The target was the flagella basal body P-ring formation protein FlgA: MRRGTLLLLLVAAPAGAESVVATRTIRAQEVIAADAVRLDPRVVSGAADALGAAIGRESLVAVYAGQPVMTAQLTEPALVERNQLVELVYEHAGLRIVTEGRAMSRGAAGDRIRVMNLASRSLLVGTIGPGGRIDVSPE

The starting antibody Fv, numbered sequentially along each chain, was: VH: EVQLVQSGAEVKKPGESLKISCKGSGYTFTDDWIGWVRQMPGKGLEWMGIITPEESDTRYSPSFQGQVTISADKSITTAYLQWSSLKASDTAMYYCARLTAKIPYDYWGQGTLVTVSS VL: DIVMTQTPLSSPVTLGQPASISCRSSQSLLYSGGLNLVSWLQQRPGQPPRLLIYDASIRLSGVPDRFSGSGAGTDFTLKISRVEAEDVGVYYCMQDLELPYTFGGGTKVEIK

Backbone model:
């Protein structure tokens, strides 16, 4: 048994400071894939310092290969795009009505959004819900 | 830097036509909305209407429906407010303002003073 | 149309003292996402309006922290914790829940 060869290196806990860098160009509005980033041993002020802080987020700007991924330039990925056809959901007192709408802006889940009801052409305010459906229910 | 720059002051006579402008810069003009607001001398703010420049969809306050025309030319990032026949009661300051999906009227033009007198 | 009623019409204030402006809407301004669609504008003498507060309580970037908004449903308040000389002007509330969008009548803040 090689008891003296069991070197427990704390490799999973890097020494104090790292930065997330792009492995390839990340485009503006791209959702960051796991293969698009890696940890770099250099400390960069304002950069993400763990892969989990970048993966699955949307980049506000282009990030070129080797550049650090700055946390201020990350946001929640859009679930709805401007002019996207969406379902408008109204639920009140056990009644559920679904109608067709058009998103008037880009937004992520939970965001306030203005939508047009395609049938009535009314302009409504709603909340982006799961699956990109827009909740326009009364208060 | 977001800016809304309006055309200069106008002195007109009753019955004349007028078209004033609001040029947006520093943002994607077609992503957002442009509203027009009147302020009569010594009075408060009155919402006149709004346009979505991408779709040219206009909505008017009932008080201004049929009294003015709101339009936009997205190729030169400019919105317009137009009268076919001015009245003395149209004497006012006119502002344009940007409405975004999240923040209403976050940027305002400097205003265009319209004076209509015989 | 949603009517926005502001009080007082005029608020003369000693420099360094607080000011409080009330806005009441004719119907609830709460939308489905839980925010109240009320904004507060400042118009200094000879200047265009300037946004201070949106969604009843969210201060726009660059607006001093002496300005605060509160309220829900139909009753909203703008407070200035310590009025400065540059705060002289007319303040308007505005709703953007439904067309036509509407303004309050304005409140003049002045130094006495």
């Amino acid at each position: 048994m090689r008891r003296g060869t069991l070197l427990l290196l704390l490799v999973a806990a890097p020494a104090g400071a790292e930065s997330v860098v792009a492995t390839r160009t990340i485009r503006a509005q791209e959702v960051i894939a796991a293969d698009a980033v890696r940890l770099d041993p250099r400390v960069v002020s304002g950069a993400a310092d763990a892969l989990g802080a970048a993966i699955g987020r949307e980049s506000l700007v282009a990030v070129y290969a080797g550049q650090p991924v700055m946390t201020a330039q990350l946001t929640e990925p859009a679930l709805v795009e401007r002019n996207q056809l969406v379902e408008l959901v109204y639920e009140h007192a056990g009644l559920r009505i679904v109608t067709e709408g058009r998103a008037m802006s880009r937004g992520a889940a939970g965001d306030r959004i203005r939508v047009m009801n395609l049938a009535s052409r009314s302009l409504l305010v709603g909340t982006i819900g799961p699956g990109g459906r827009i909740d326009v229910s009364p208060e | 830097e977001v800016q809304l720059v309006q055309s200069g002051a106008e002195v007109k006579k009753p019955g004349e036509s007028l078209k004033i402008s609001c040029k947006g810069s520093g943002y994607t003009f077609t992503d957002d909305w442009i509203g027009w607001v009147r302020q009569m001398p010594g009075k408060g703010l009155e919402w006149m209407g709004i346009i979505t420049p991408e779709e040219s969809d206009t909505r008017y306050s009932p008080s201004f429906q049929g009294q003015v025309t709101i339009s936009a030319d997205k190729s030169i990032t400019t919105a317009y407010l137009q009268w076919s026949s001015l009245k003395a009661s149209d004497t006012a300051m006119y502002y344009c303002a940007r409405l975004t999906a999240k923040i209403p009227y976050d940027y305002w033009g400097q205003g265009t003073l319209v004076t209509v007198s015989s | 149309d949603i009517v926005m009623t502001q009080t007082p019409l005029s608020s003369p204030v000693t420099l360094g003292q607080p000011a409080s402006i009330s806005c009441r809407s004719s119907q609830s301004l709460l939308y489905s996402g839980g925010l109240n669609l009320v904004s507060w504008l400042q118009q200094r003498p000879g200047q265009p309006p300037r946004l201070l507060i949106y969604d009843a309580s969210i201060r726009l970037s660059g607006v001093p922290d002496r300005f605060s908004g509160s309220g829900a449903g139909t009753d909203f308040t703008l407070k200035i914790s310590r009025v400065e000389a540059e705060d002289v002007g007319v303040y308007y509330c505005m709703q953007d829940l439904e067309l036509p969008y509407t303004f309050g009548g304005g409140t003049k803040v002045e130094i006495k």

Every structure and binding effect described here was computed rather than measured.

## Variant 1

Heavy-chain K102R was combined with light-chain Y31Q/E98G. The K102 backbone had hydrogen-bonded to target R112, Y31 had packed against target R112, V125 and G126, and E98 had no steady contact. For binding, the combination was predicted to be detrimental. No reliable pose emerged to explain the loss.

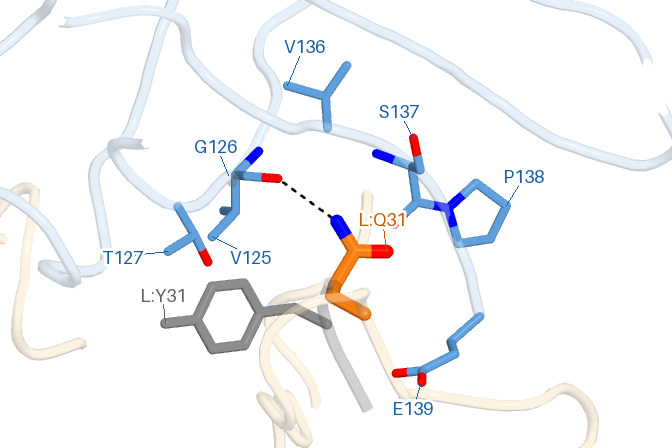
Light-chain Y31Q is shown with the old side chain gray, the new one orange and target residues, including V125 and G126, blue. Each close-up shows one of several predicted models, with close polar atoms joined by dashes; a bond that most other predictions lack is treated as absent in the text.

## Variant 2

Heavy-chain I103D accompanied light-chain S32E/L37Q. I103 had grazed target R112, S32 had hydrogen-bonded to the backbone of target D135, and L37 had rested against target R112 and V125. The outcome was a large loss of predicted binding. The complex could not be modelled confidently, though making two hydrophobic residues polar may have cost packing.

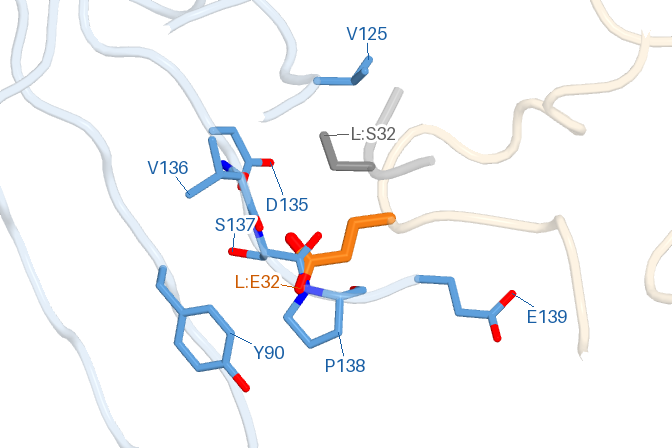
Light-chain S32E is overlaid on the earlier pose near target D135 and S137.

## Variant 3

Heavy-chain D31Y/K102Y was paired with light-chain L30A. The backbones of D31 and K102 had hydrogen-bonded to target R82 and R112, respectively, and L30 had touched target E139. These changes seemed to hurt predicted binding severely. Without a dependable structure, the cause stayed unresolved.

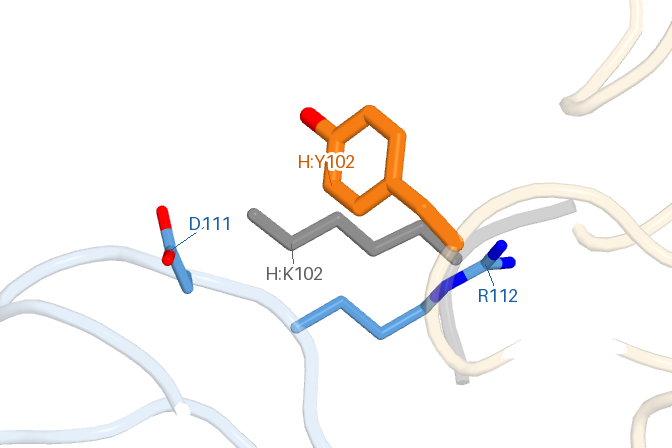
Heavy-chain K102Y is overlaid on the earlier pose beside target D111 and R112.

## Variant 4

Heavy-chain T58A, at a position without steady contact, joined light-chain Y31H/G33K. Y31 had lain against target R112, V125 and G126, and the G33 backbone had hydrogen-bonded to target T127. The set was predicted to be strongly detrimental. Its pose was uncertain, but lysine may have crowded a loop position suited to glycine.

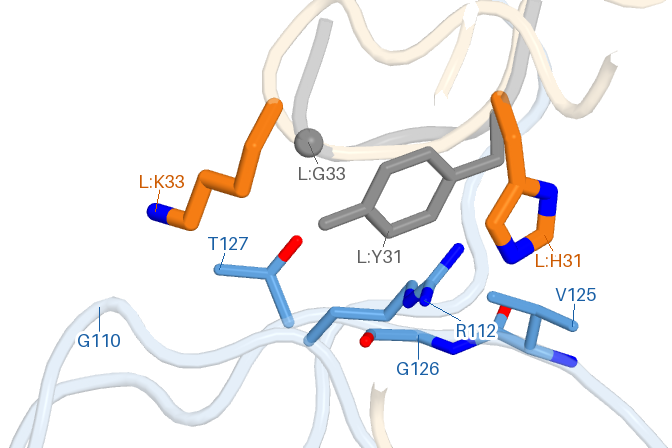
Light-chain Y31H/G33K is overlaid on the earlier pose near target R112, V125 and T127.

## Variant 5

Heavy-chain W33Y/D57G came with light-chain L97Y. W33 had packed against target M104 and L123, D57 had formed a salt bridge with target R121, and L97 had brushed target V125. The result was a steep fall in computed binding. No trustworthy pose was found; a smaller ring and a missing carboxylate were both plausible causes.

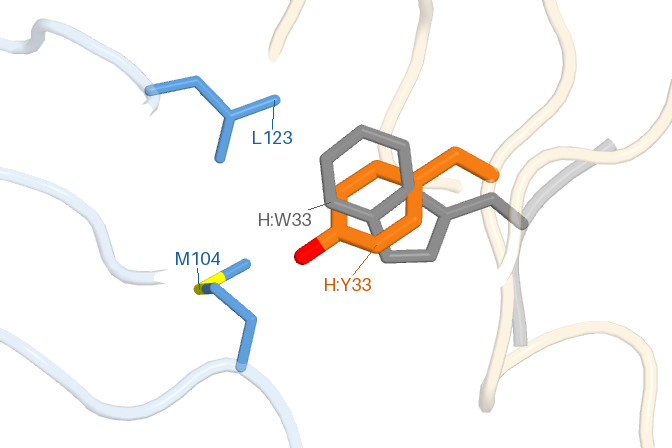
Heavy-chain W33Y is shown with target M104 and L123.

## Variant 6

Light-chain Y31L replaced the CDR-L1 tyrosine that lay against target R112, V125 and G126. The change seemed to help predicted binding greatly, and this variant replaced the starting design as the current lead.

Leucine retained only the V125 contact. Light-chain L30 gained a backbone hydrogen bond with target E139, and light-chain S32 exchanged its packing and backbone contact at target D135 for a hydrogen bond to that side chain. Heavy-chain D31 took over from heavy-chain E55 as the salt-bridge partner of target R82. The smaller side chain probably let CDR-L1 settle better along the target's C-terminal residues.

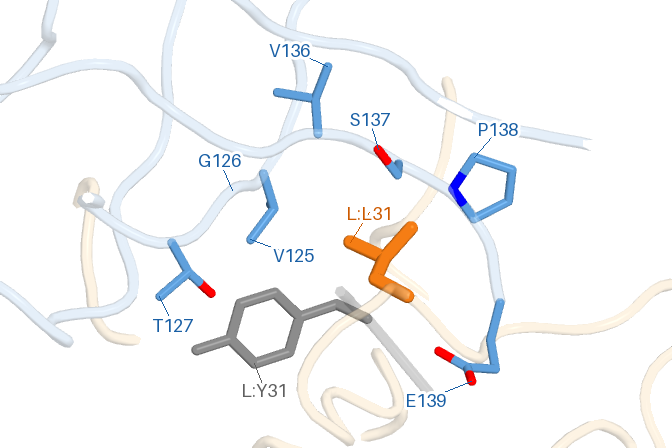
Light-chain Y31L is shown with target V125, G126 and E139.

## Variant 7

Light-chain S32I/G33A/L35D altered the same loop. S32 had hydrogen-bonded to target D135 and S137, G33 had grazed target E139, and L35 had packed against target R112. For binding, the trio was expected to be highly detrimental. No clear pose emerged, though isoleucine's lack of a hydroxyl or the loss of leucine packing may have contributed.

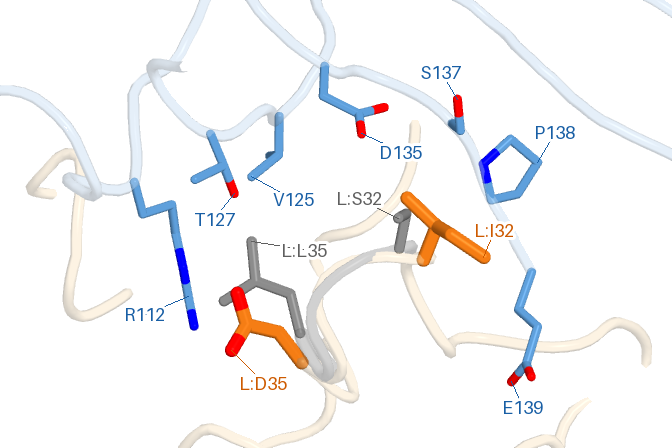
Light-chain S32I/L35D is shown with target R112, D135 and S137.

## Variant 8

Heavy-chain A101D changed a CDR-H3 alanine that packed against target M104, S105 and R114 and hydrogen-bonded through its backbone to target R112 and R114. The outcome was a loss of predicted binding.

Aspartate formed a salt bridge with target R114 and a hydrogen bond to target S105, but its packing shifted to target I113 and the backbone-to-backbone bond with R114 disappeared. A close fit apparently mattered more here than complementary charge.

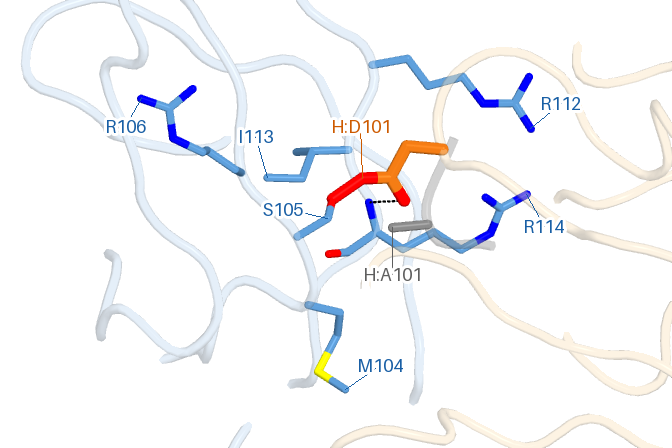
Heavy-chain A101D is shown with target S105, I113 and R114.

## Variant 9

Heavy-chain T52D was combined with light-chain L30A/A56G. Only L30 had a steady contact, packing and pairing backbones with target E139. The changes seemed to help predicted binding, and all three were carried forward in the current lead.

Light-chain A30 kept both interactions, light-chain G56 made no steady contact, and heavy-chain D52 just reached target R102. New packing joined heavy-chain W33 to target M116, heavy-chain A101 to target S105, and light-chain L99 to target L123. The interface may have seated more closely, although no single substitution could be credited.

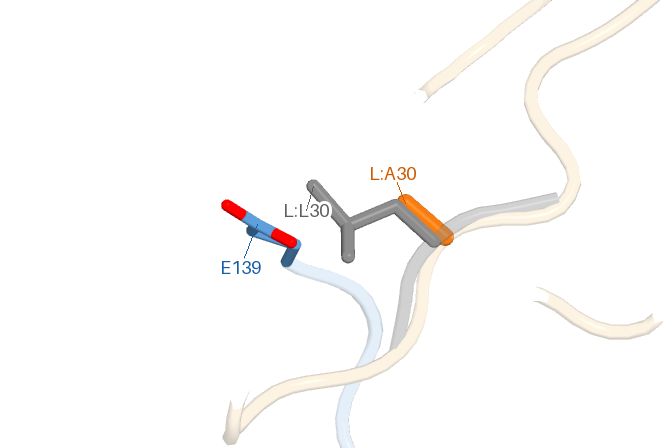
Light-chain L30A is shown with target E139.

## Variant 10

Light-chain S32K replaced the serine that hydrogen-bonded to target D135 and paired backbones with target S137. For binding, it was predicted to be neutral, and it was not kept. Lysine lost the D135 bond but preserved the backbone bond and packing at S137, suggesting that the hydroxyl was dispensable.

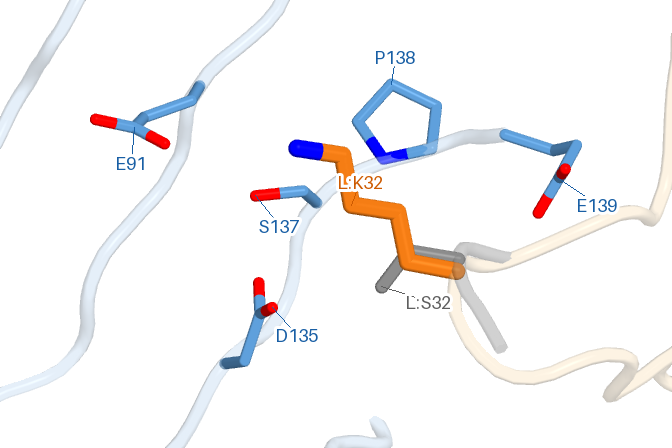
Light-chain S32K is shown with target D135 and S137.

## Variant 11

Light-chain L31F put a ring where leucine touched target V125. The outcome was a decline in modelled binding. Phenylalanine also reached target R112 and G126, but heavy-chain W33, A101 and K102 lost contacts with target M116, R114 and R106, respectively. The ring may have shifted the heavy chain unfavorably, despite new salt bridges to target R102.

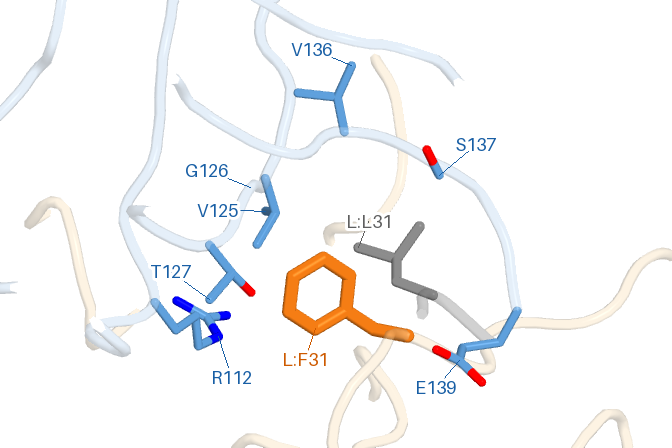
Light-chain L31F is shown with target R112, V125 and G126.

## Variant 12

Heavy-chain R59I accompanied light-chain L35F/L99Y. R59 had hydrogen-bonded to the backbone of target R121 despite their like charges, while L35 and L99 had packed against target R112 and L123, respectively. The changes seemed to hurt predicted binding badly.

Heavy-chain I59 lost the hydrogen bond and touched target L123, light-chain Y99 moved to target S122, and light-chain F35 stayed against target R112. Heavy-chain A101 and K102 also lost contacts, so the disturbance probably spread into CDR-H3.

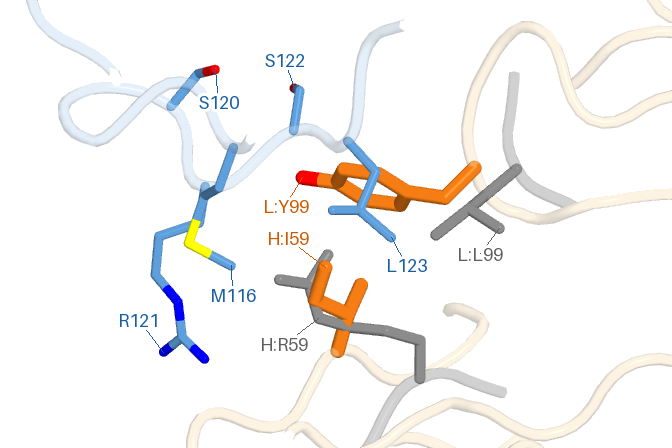
Heavy-chain R59I and light-chain L99Y are shown with target R121, S122 and L123.

## Variant 13

Light-chain L31Y restored tyrosine where leucine packed against target V125. For binding, the reversion was predicted to be detrimental. Tyrosine regained target R112 and G126 and hydrogen-bonded to the V125 backbone, yet heavy-chain W33 and K102 lost contacts, as they had with phenylalanine. Again, an aromatic ring appeared to make local contacts at the expense of the wider fit.

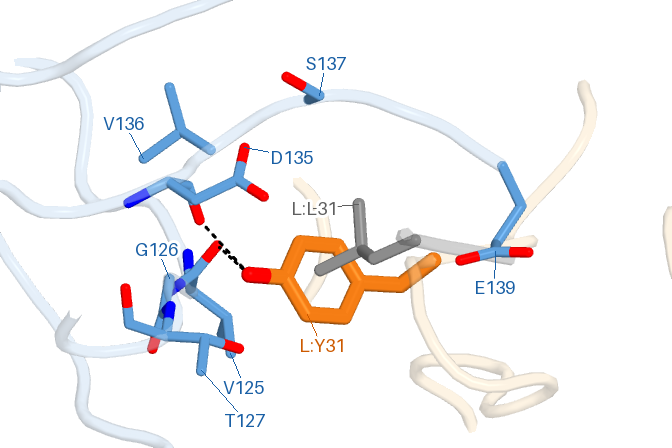
Light-chain L31Y is shown with target V125 and G126.

## Variant 14

Heavy-chain W33I/A101Q joined light-chain L31H. W33 had covered target M104, M116 and L123, A101 had nestled against target M104, S105 and R114, and L31 had touched target V125. The outcome was a large loss of computed binding.

Heavy-chain I33 only grazed target M104, heavy-chain Q101 lacked the backbone pairing with target R114, and heavy-chain D31 released target R82. Light-chain H31 added a hydrogen bond to target T127. Lost hydrophobic packing likely contributed, though its share was not isolated.

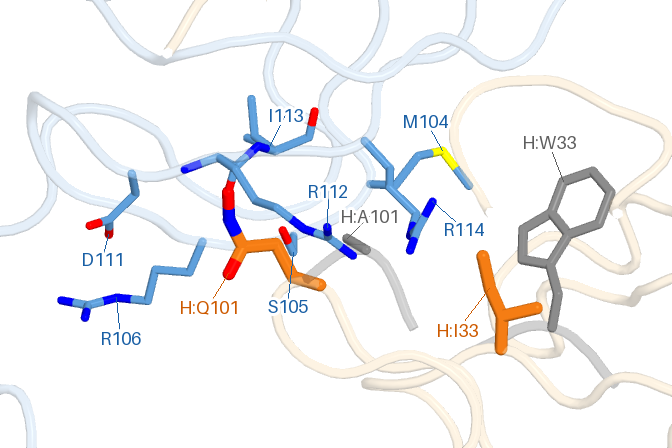
Heavy-chain W33I/A101Q is shown with target M104, S105 and R114.

## Variant 15

Heavy-chain D31Y replaced a CDR-H1 aspartate that held target R82 by a salt bridge, a backbone hydrogen bond and packing. The change seemed to do essentially nothing to predicted binding, and the current lead stood. Tyrosine kept only the packing, so the polar interactions were probably either minor or offset by the ring.

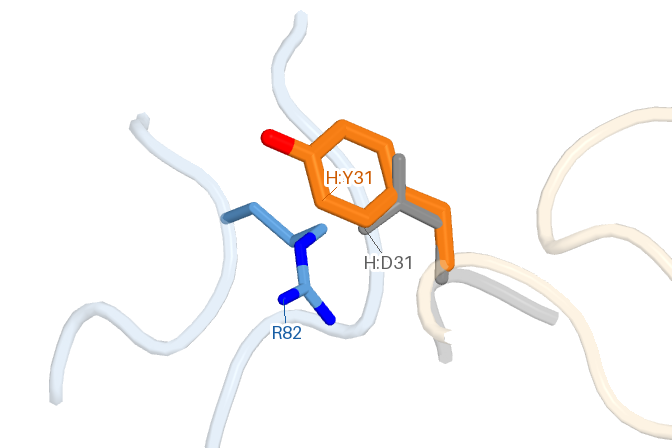
Heavy-chain D31Y is shown with target R82.

## Variant 16

Heavy-chain L99K changed a CDR-H3 leucine that lay against target R114. For binding, it was predicted to be severely detrimental. No reliable pose was obtained, but replacing a nonpolar contact with a positive charge beside arginine plausibly caused repulsion.

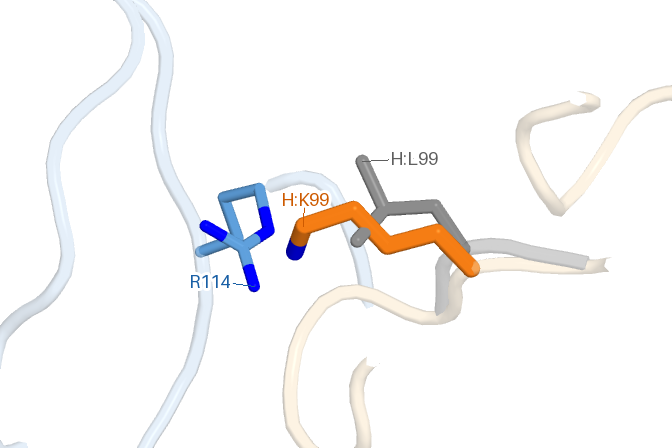
Heavy-chain L99K is overlaid on the earlier pose beside target R114.

## Variant 17

Heavy-chain D31Y/P104Y came with light-chain D96E. D31 had held target R82, P104 had brushed target R112 and R114, and D96 had formed salt bridges with both of the latter. The outcome was a large drop in predicted binding.

All three new residues made only glancing contacts, and their predecessors' salt bridges vanished. Since D31Y alone had been neutral, the likelier causes were the bulkier residue at heavy-chain 104, the longer acid at light-chain 96, or both.

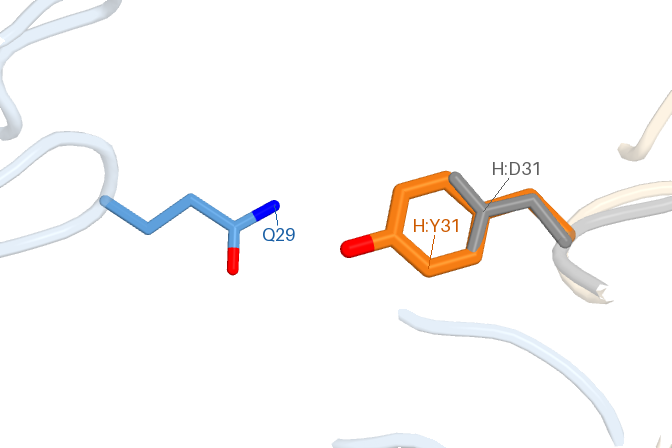
Heavy-chain D31Y is shown near target Q29, with the old binder overlaid on the new pose.

## The preferred design

Variant 9 ranked best overall, with predicted binding far better than the start and a moderately confident interface. It carried heavy-chain T52D and light-chain L30A/Y31L/A56G.

Its sequence was: VH: EVQLVQSGAEVKKPGESLKISCKGSGYTFTDDWIGWVRQMPGKGLEWMGIIDPEESDTRYSPSFQGQVTISADKSITTAYLQWSSLKASDTAMYYCARLTAKIPYDYWGQGTLVTVSS VL: DIVMTQTPLSSPVTLGQPASISCRSSQSLALSGGLNLVSWLQQRPGQPPRLLIYDGSIRLSGVPDRFSGSGAGTDFTLKISRVEAEDVGVYYCMQDLELPYTFGGGTKVEIK

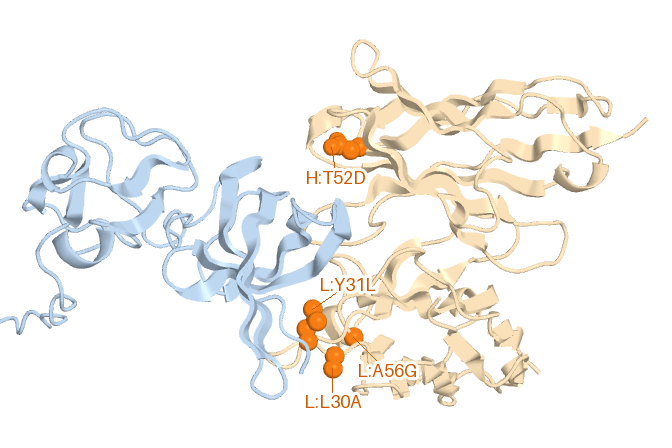
The whole complex is shown with the target pale blue, the binder pale orange and side chains differing from the start as orange spheres.

The predictions favored leucine over aromatic rings at light-chain 31, against target V125. In the heavy chain, they favored a small alanine at 101, pairing backbones with target R114, and a nonpolar leucine at 99 beside that arginine. With less certainty, because the substitutions came in groups, they favored heavy-chain W33 over the hydrophobic patch of target M104, M116 and L123, heavy-chain D57 and R59 at target R121, and the short acid of light-chain D96 at target R112 and R114.

Light-chain 30 and 32 accepted other side chains while keeping their backbone bonds, and heavy-chain 31 tolerated tyrosine. The predictions argued against a positive charge beside target R114, and against larger side chains that gained local contacts while loosening the fit of CDR-H3.